# Replacements in a nanobody against an Exiguobacterium ArsR-type protein

The target was an HTH arsR-type domain-containing protein from Exiguobacterium.

Target sequence: MDSRHTEEQADLLALQKFQHNFENSLKSSIIYLLRDGALTIGELEQRIDQSHGQILEQLQELIEDGLVIQQMSEKVHGLAYYLTAPAEDLVRQFKESIRWSKQHIRY

Starting nanobody, numbered sequentially along the chain: QVQLVESGGGLVQAGDSLRLSCAASGRTSILYIMGWFRQAPGKERERVASIDWRGSSTDYADSVKGRFTISRDNAKRTLYLQMNTLKPEDTAVYYCAAGLLDDAAYWGQGTQVTVSS

Structure prediction before any mutation:
């Protein structure tokens, strides 16, 4: 059995799952905006030019994927959203990708 | 609309245990977050514990860690709080809370817990 081929197939699957989290620019934007702490959907709406329903749909997917958690707070009187530890790792990848893009892609 | 009804409160002595329940009714949408808050007279409402929709992520206030356990039964749409080794400082009205995805937070009417020394 060729262990190199088996490992390669596992790598390709992992890459496909990773790309799922980046293929939707709205998902990427939500993750990046949450990098500094919890935000409400209203705060996200102020910073993303997308409808309430579009943002809500992506938040649902992010929650079900384990990248975002809803927060209840006595101070905010509503619901806020924050990143899980895996999603904080994605922010680090986003920052490296942004740096790479500024260096190698013409704007 | 979602209605939350707490039960299980009462008067107990320090060191006793008590189990609170919260039944959710109305819309059958997923409650992505549920939690317990409490408010003692003259104090601000504080978070006691929360649990996510899969039951895999829990969070507790430092003052109750090791003594209280939050859990949920999604088939019954019921939230629980097992309170062990109760102290007079735990005396408060306990509120159940839940979040739907549509940016709505729902609150119960509260149940009184009184712990005498």
């Amino acid at each position: 059995m060729d262990s190199r081929h088996t490992e390669e197939q596992a790598d390709l699957l992992a890459l496909q799952k990773f790309q799922h989290n980046f293929e939707n620019s709205l998902k990427s934007s939500i993750i990046y905006l949450l990098r500094d702490g919890a935000l409400t959907i209203g705060e996200l709406e102020q910073r993303i030019d997308q409808s309430h329903g579009q943002i809500l749909e992506q938040l649902q997917e992010l929650i079900e994927d384990g990248l975002v958690i809803q927060q209840m707070s006595e101070k905010v009187h509503g619901l806020a959203y924050y990143l899980t530890a895996p999603a904080e790792d994605l922010v680090r990848q986003f920052k490296e990708s942004i740096r790479w893009s500024k260096q190698h892609i013409r704007y | 609309q979602v209605q939350l009804v707490e039960s299980g409160g009462g008067l107990v002595q320090a060191g006793d245990s008590l189990r609170l329940s919260c039944a959710a009714s109305g819309r059958t949408s997923i409650l992505y977050i549920m939690g317990w808050f409490r408010q003692a007279p003259g104090k601000e409402r504080e978070r006691v514990a929360s649990i996510d929709w899969r039951g895999s992520s829990t969070d507790y206030a430092d003052s109750v860690k090791g003594r209280f356990t939050i859990s949920r039964d999604n088939a019954k749409r019921t939230l629980y709080l097992q309170m062990n080794t109760l102290k007079p400082e735990d005396t408060a009205v306990y509120y159940c809370a839940a979040g739907l995805l549509d940016d709505a937070a729902y609150w119960g009417q509260g149940t009184q817990v009184t712990v005498s020394s």

Nothing was measured experimentally; all structures and binding effects are computational predictions.

## S57->A and A98->L

The predicted consequence of S57->A in CDR2 and A98->L in CDR3 was a large loss of binding. The original residues had only grazed target I69 and M72, respectively, and the variant could not be placed reliably. Leucine may have been too bulky at the base of CDR3, but neither replacement was tested alone. The starting design remained the baseline.

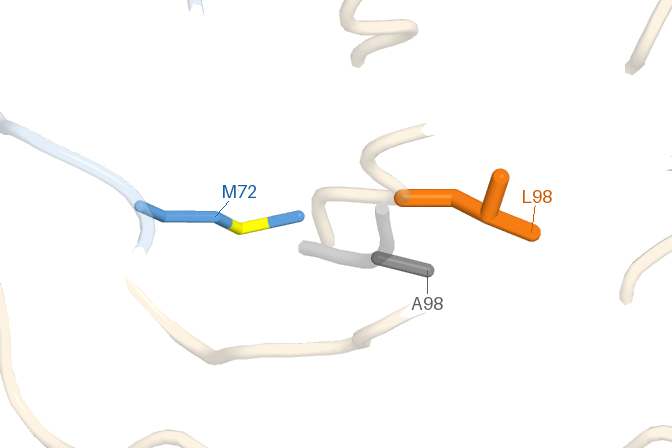
A98->L beside target M72, with the old side chain gray, the new one orange and target residues blue. Dashes in these pictures mark polar contacts in a single prediction; the text counts only contacts that most of the models share.

## Y32->D and S57->G

The Y32->D, S57->G variant was predicted to bind far less avidly than the baseline. In CDR1, Y32 had hydrogen-bonded to target Q60 and E64 and rested against I63 and E64. No dependable binding mode emerged for the variant. Aspartate plausibly sacrificed that packing and brought a negative charge near target E64, although glycine could also have loosened CDR2. Both were discarded.

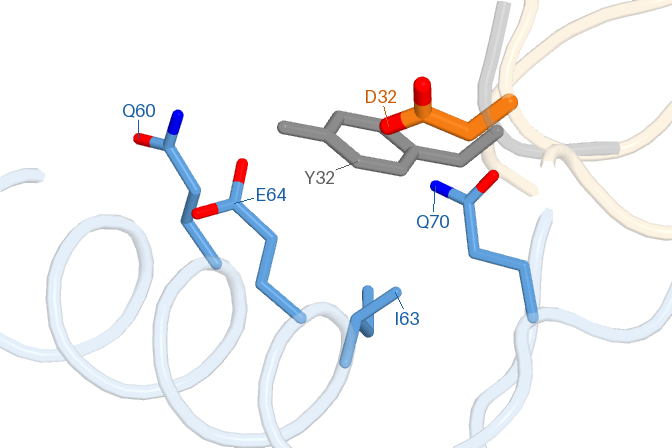
Y32->D with target Q60, I63, E64 and Q70, the variant superimposed on the baseline pose.

## I33->Y and A105->L

Edited by I33->Y in CDR1 and A105->L in CDR3, the binder was predicted to bind more strongly. Tyrosine kept isoleucine's contacts with target Q70 and M72 and also reached Q71 and L79. Leucine packed against target M72 and L79, which alanine had only brushed. The larger side chains probably covered this partly hydrophobic strand surface better. Binder S50 also gained a hydrogen bond to target Q71, and binder D103 bonded to target Y81 and the I41 backbone. This variant became the baseline.

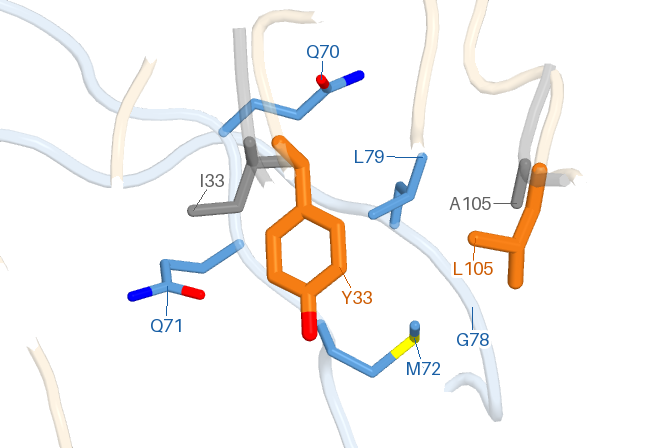
I33->Y and A105->L with target Q70, Q71, M72, G78 and L79.

## W53->A

W53->A in CDR2 was expected to leave affinity roughly intact. Tryptophan had lain against target E64, whereas alanine just reached I63. Binder Y32 lost its hydrogen bonds to target Q60 and E64, while binder Y33 gained a backbone bond to Q70 and R54 settled against G66. These changes may have offset one another. The baseline kept W53.

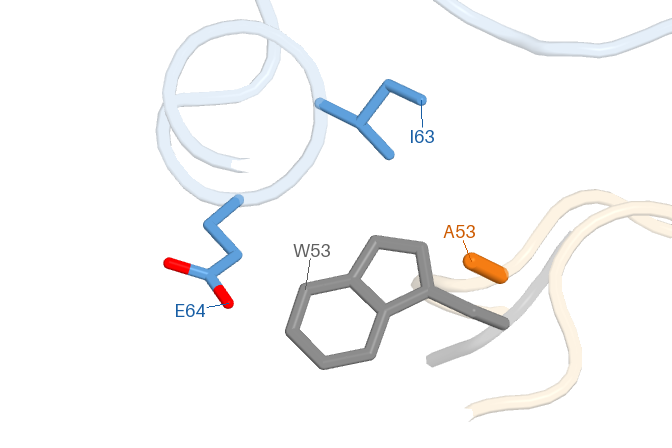
W53->A with target I63 and E64.

## D52->S, W53->F and R54->T

With D52->S, W53->F and R54->T in CDR2, the binder was modelled as binding more loosely. Serine preserved aspartate's contact with target I69, and phenylalanine met I63 as well as E64. Threonine, however, lacked arginine's hydrogen bond to the target E64 backbone. Binder Y32 also lost its bond to target Q60, and binder L101 its contact with L59. No single replacement could be blamed, and none was kept.

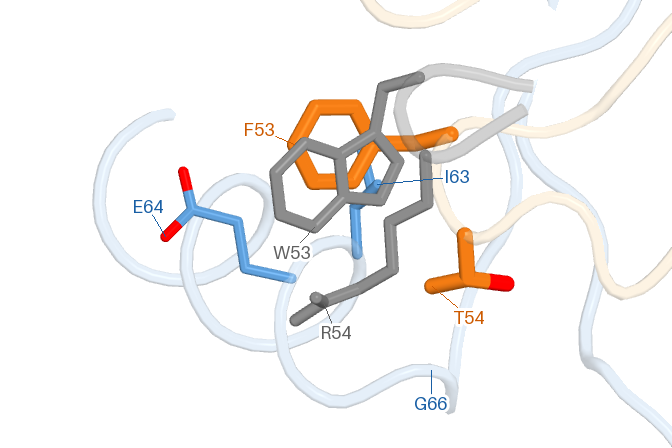
W53->F and R54->T with target I63, E64 and G66.

## Y32->F and Y33->H

Carrying Y32->F and Y33->H, the binder fell far short of the baseline in predicted binding. It docked differently: F32 lay against target I69, and H33 contacted A85 and hydrogen-bonded to E88. The tyrosines had previously spanned the target's Q60–E64 helical face and the strand surface around M72. Removing one hydroxyl and shrinking the neighboring ring together may have undermined that arrangement. Both tyrosines stayed.

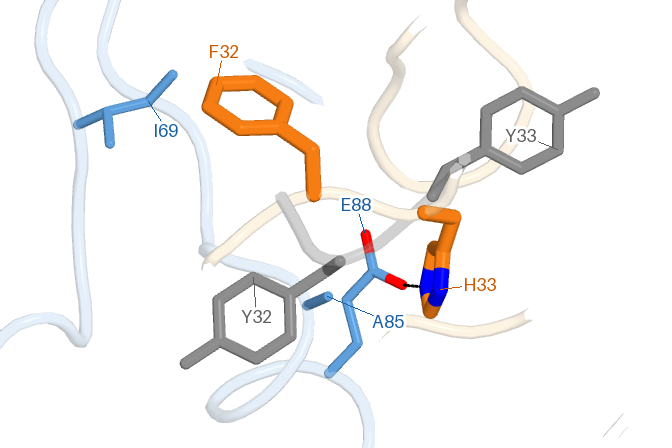
Y33->H and Y32->F with target I69, A85 and E88, the previous binder superimposed on the new pose.

## Y33->V and L105->A

For Y33->V with L105->A, the computed effect on complex formation was a loss. Valine retained target Q70 and M72 but missed Q71 and L79, and alanine held L79 without M72. The hydrogen bonds from binder S50 to target Q71 and from binder D103 to the target I41 backbone also disappeared. This near reversal of the earlier pair supported the value of bulk here, without separating the two positions. The baseline stood.

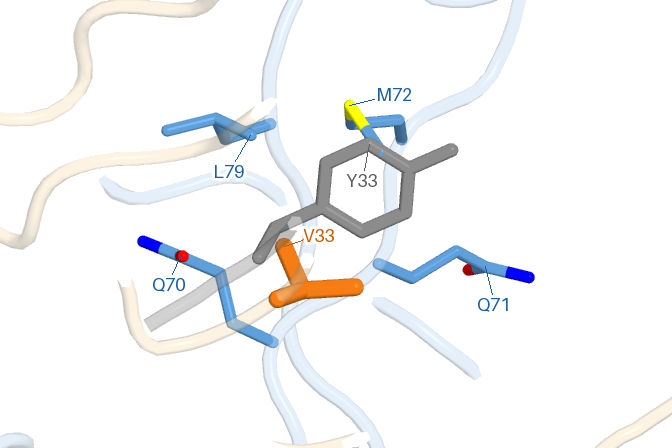
Y33->V with target Q70, Q71, M72 and L79.

## Y33->T and W53->T

The Y33->T, W53->T variant was expected to bind much less avidly. Like valine, T33 reached only target Q70 and M72, while T53 made no persistent contact. The pose shifted, breaking the bond from binder S50 to target Q71 and drawing binder L101 off target L56 and L59. Since alanine had been tolerated at 53, losing Y33 was a plausible cause, though T53 could have contributed. Neither was retained.

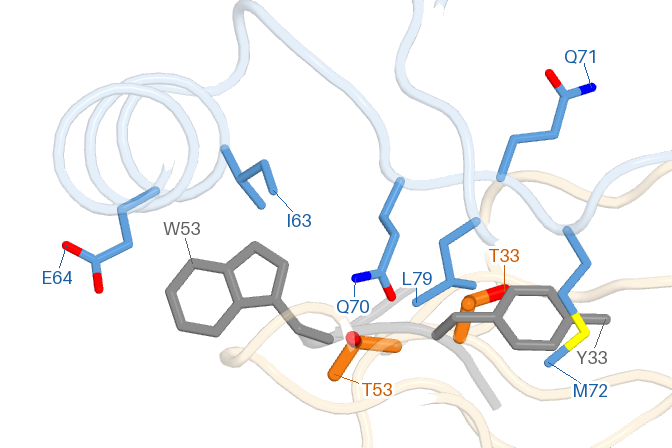
Y33->T and W53->T with target I63, E64, Q70, Q71, M72 and L79.

## S57->N, L101->Q and L105->F

When edited by S57->N, L101->Q and L105->F, the binder was predicted to bind far less strongly. In CDR3, L101 had packed against target L56, L59 and Q60, with a backbone bond to Y81, and L105 had covered M72 and L79. The variant had no trustworthy pose, so the cause stayed unclear. A long polar glutamine or a rigid phenylalanine might have fitted poorly, and the change at peripheral S57 could not be excluded. The baseline was unchanged.

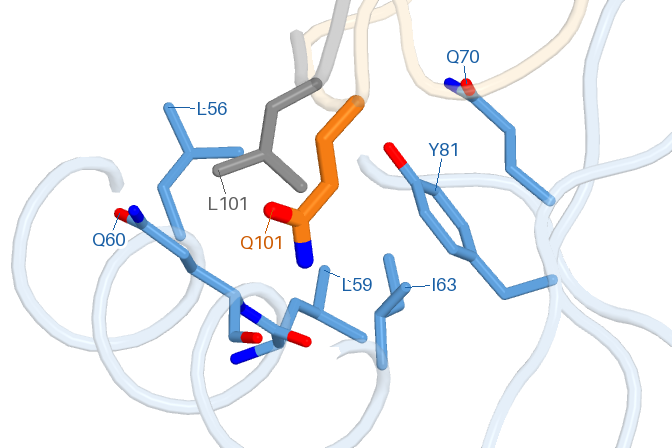
L101->Q with target L56, L59, Q60, I63, Q70 and Y81, the variant overlaid on the baseline pose.

## A104->S

A104->S in CDR3 was expected to raise affinity. Alanine and serine both merely skimmed target L79, while neighboring binder D103 traded its hydrogen bond to target Y81 for packing against L79. The contacts did not really explain the gain; the hydroxyl may have affected loop shape or solvation. S104 entered the baseline.

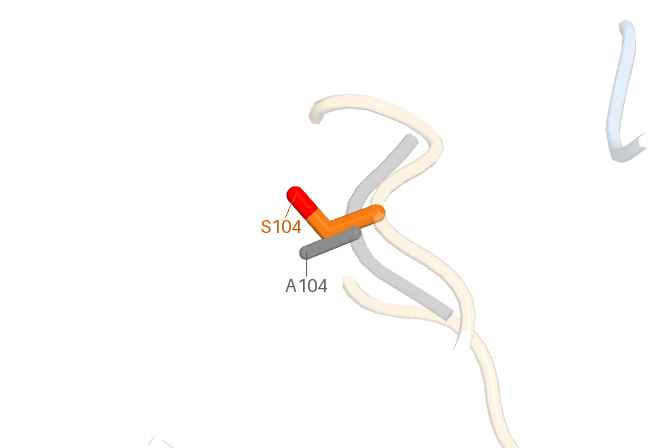
A104->S, with no target residue near enough to be drawn.

## R54->K

With R54->K in place, the binder was predicted to bind about as before. Arginine had hydrogen-bonded to the target E64 backbone, whereas lysine kept the positive charge but found no stable contact. That bond therefore seemed to contribute little. The baseline retained R54.

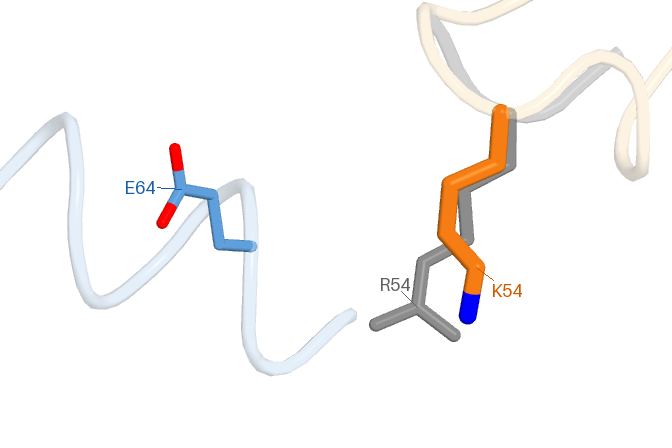
R54->K with target E64.

## D102->N

Carrying D102->N in CDR3, the binder underperformed the baseline in predicted binding. Aspartate had rested against target L56; asparagine made only glancing contacts with target H52, L56 and Y81. Binder D103 regained its bond to target Y81 but left L79. The two side chains are similar in size, so the charge may have helped position the loop. D102 stayed.

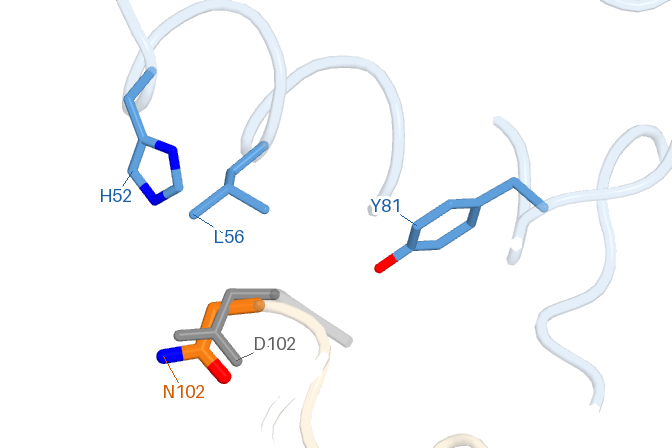
D102->N with target H52, L56 and Y81.

## W53->F

The predicted result of W53->F alone was a large loss of binding. Tryptophan's packing against target E64 gave way to marginal contacts with I63 and E64, and framework W107 of the binder lost target M72. Side-chain size could not explain this, because the much smaller alanine had been tolerated in an earlier baseline, and the contacts offered no clear answer. W53 was kept.

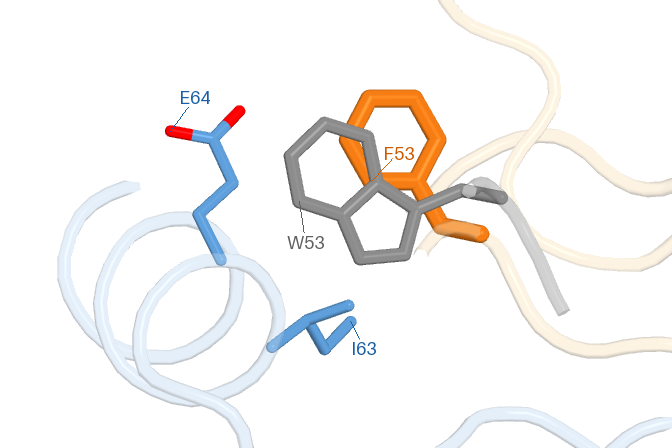
W53->F with target I63 and E64.

## R54->K, L100->A and L101->S

The variant with R54->K, L100->A and L101->S was predicted to bind more avidly than the baseline. K54 only grazed target E64, and A100 preserved leucine's backbone hydrogen bond to Q70. S101 gave up the packing against target L56, L59 and Q60 and the backbone bond to Y81, bonding instead through its backbone to Q60. Binder D103 recovered its bond to target Y81.

R54->K had been neutral alone, which pointed to the CDR3 pair without distinguishing its members. Smaller side chains may have let the loop backbone seat better. All three replacements went into the baseline.

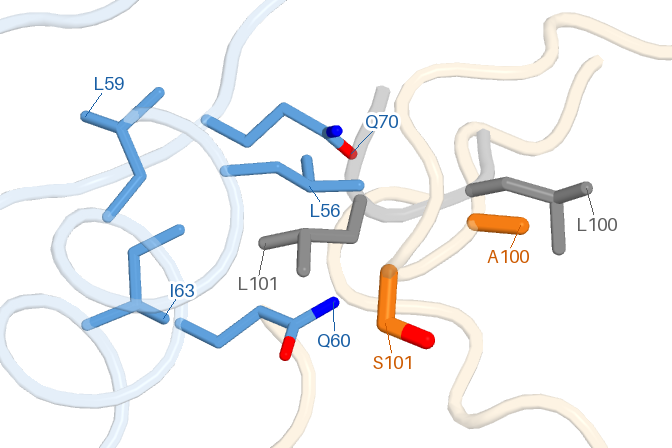
L101->S and L100->A with target L56, L59, Q60, I63 and Q70.

## Y33->F, D102->L and D103->L

Edited by Y33->F, D102->L and D103->L, the binder was computed to bind far more weakly. Y33 had covered target Q70, Q71 and M72, and D102 had lightly touched L56 and Q60. D103 had packed against target I41 and Y81 and hydrogen-bonded to Y81. No convincing complex was obtained. Leucine could not reproduce aspartate's side-chain hydrogen bonding, but removing both charges and a hydroxyl together obscured the cause. The variant was dropped.

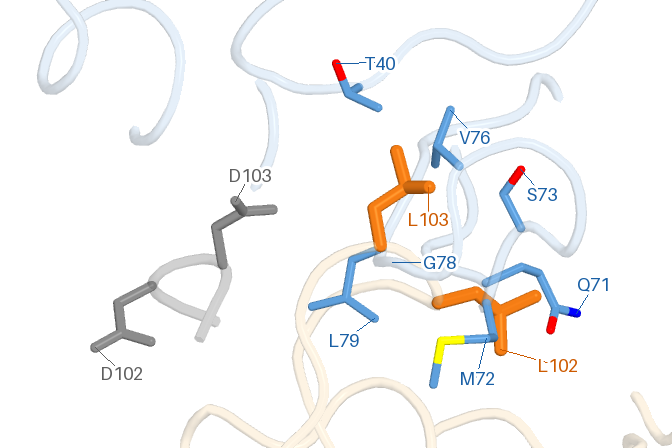
D103->L and D102->L with target T40, Q71, M72, S73, V76, G78 and L79, the variant overlaid on the baseline pose.

## A100->V

A100->V was expected to lower affinity sharply. Alanine had made a backbone hydrogen bond to target Q70, and with valine the binder could not be positioned reliably. Leucine had supported the same bond earlier, so bulk alone was an unlikely explanation. Valine's branching next to the backbone may have disfavored the required loop conformation. A100 remained.

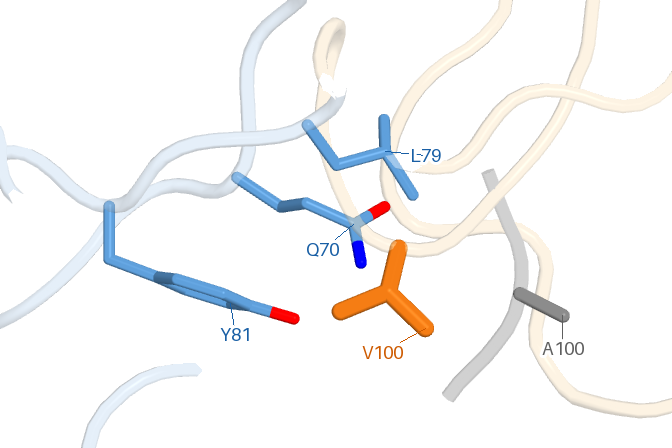
A100->V with target Q70, L79 and Y81, the variant superimposed on the baseline pose.

## W53->A, S101->L and L105->A

Once W53->A, S101->L and L105->A were introduced, the binder was predicted to bind much more loosely. A53 lost tryptophan's contacts with target I63 and E64. L101 kept the backbone bond to target Q60 and added packing there, while binder Y32 lost its own packing against Q60. A105 still contacted target M72 and L79, though with less surface to offer. Small losses may have accumulated, but the contacts did not account for so large a drop. The baseline was retained.

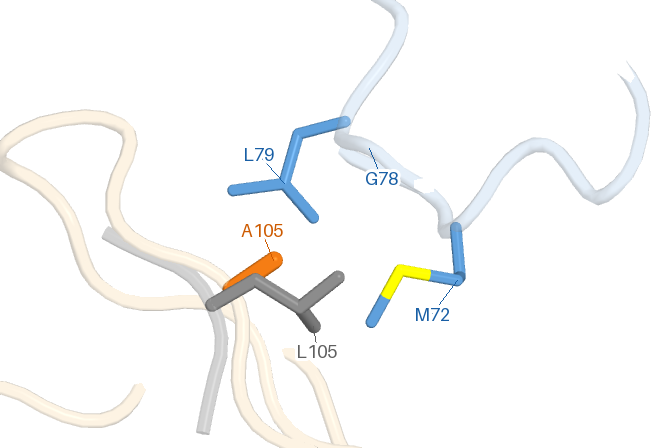
L105->A with target M72, G78 and L79.

## The best design and what the target favors

The best design carried I33->Y, R54->K, L100->A, L101->S, A104->S and A105->L. It had a confidently modelled interface and was predicted to bind far better than the start.

Final sequence: QVQLVESGGGLVQAGDSLRLSCAASGRTSILYYMGWFRQAPGKERERVASIDWKGSSTDYADSVKGRFTISRDNAKRTLYLQMNTLKPEDTAVYYCAAGASDDSLYWGQGTQVTVSS

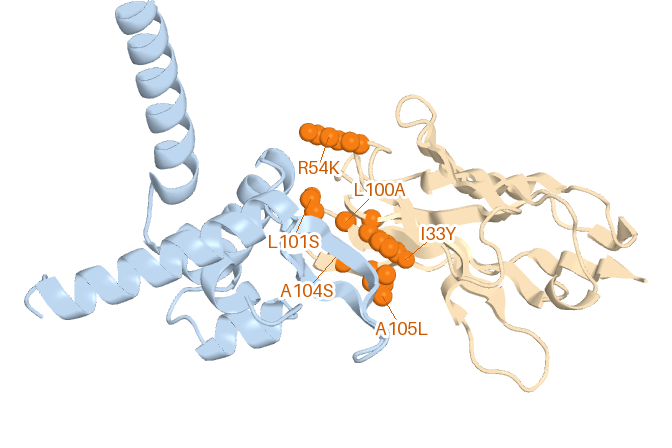
The whole final complex, with the target pale blue, the binder pale orange and side chains differing from the start as orange spheres.

The predictions favored substantial side chains over the target's strands. Binder Y33 covered target Q70, Q71 and M72, and binder L105 covered M72 and L79, with framework F37 and W107 also meeting M72. Around this patch, binder S50 hydrogen-bonded to target Q71, D52 lay against I69, and R47 formed a salt bridge with E74.

On the target's helical face, the predictions favored tyrosine at binder position 32, packed against Q60, I63 and E64 and hydrogen-bonded to E64. Tryptophan was the safest choice at 53, although alanine was tolerated once, and either arginine or lysine served at 54.

In CDR3, they favored small residues at 100 and 101, whose backbones bonded to target Q70 and Q60. They also favored aspartate at 102, aspartate at 103 against target I41 and Y81, and serine at 104.

The clearest things to avoid, each predicted to weaken binding on its own, were valine at binder position 100, phenylalanine at 53 and asparagine at 102. Evidence from combined replacements also argued, less directly, against replacing either CDR1 tyrosine, shrinking L105 or exchanging the CDR3 aspartates for hydrophobic residues.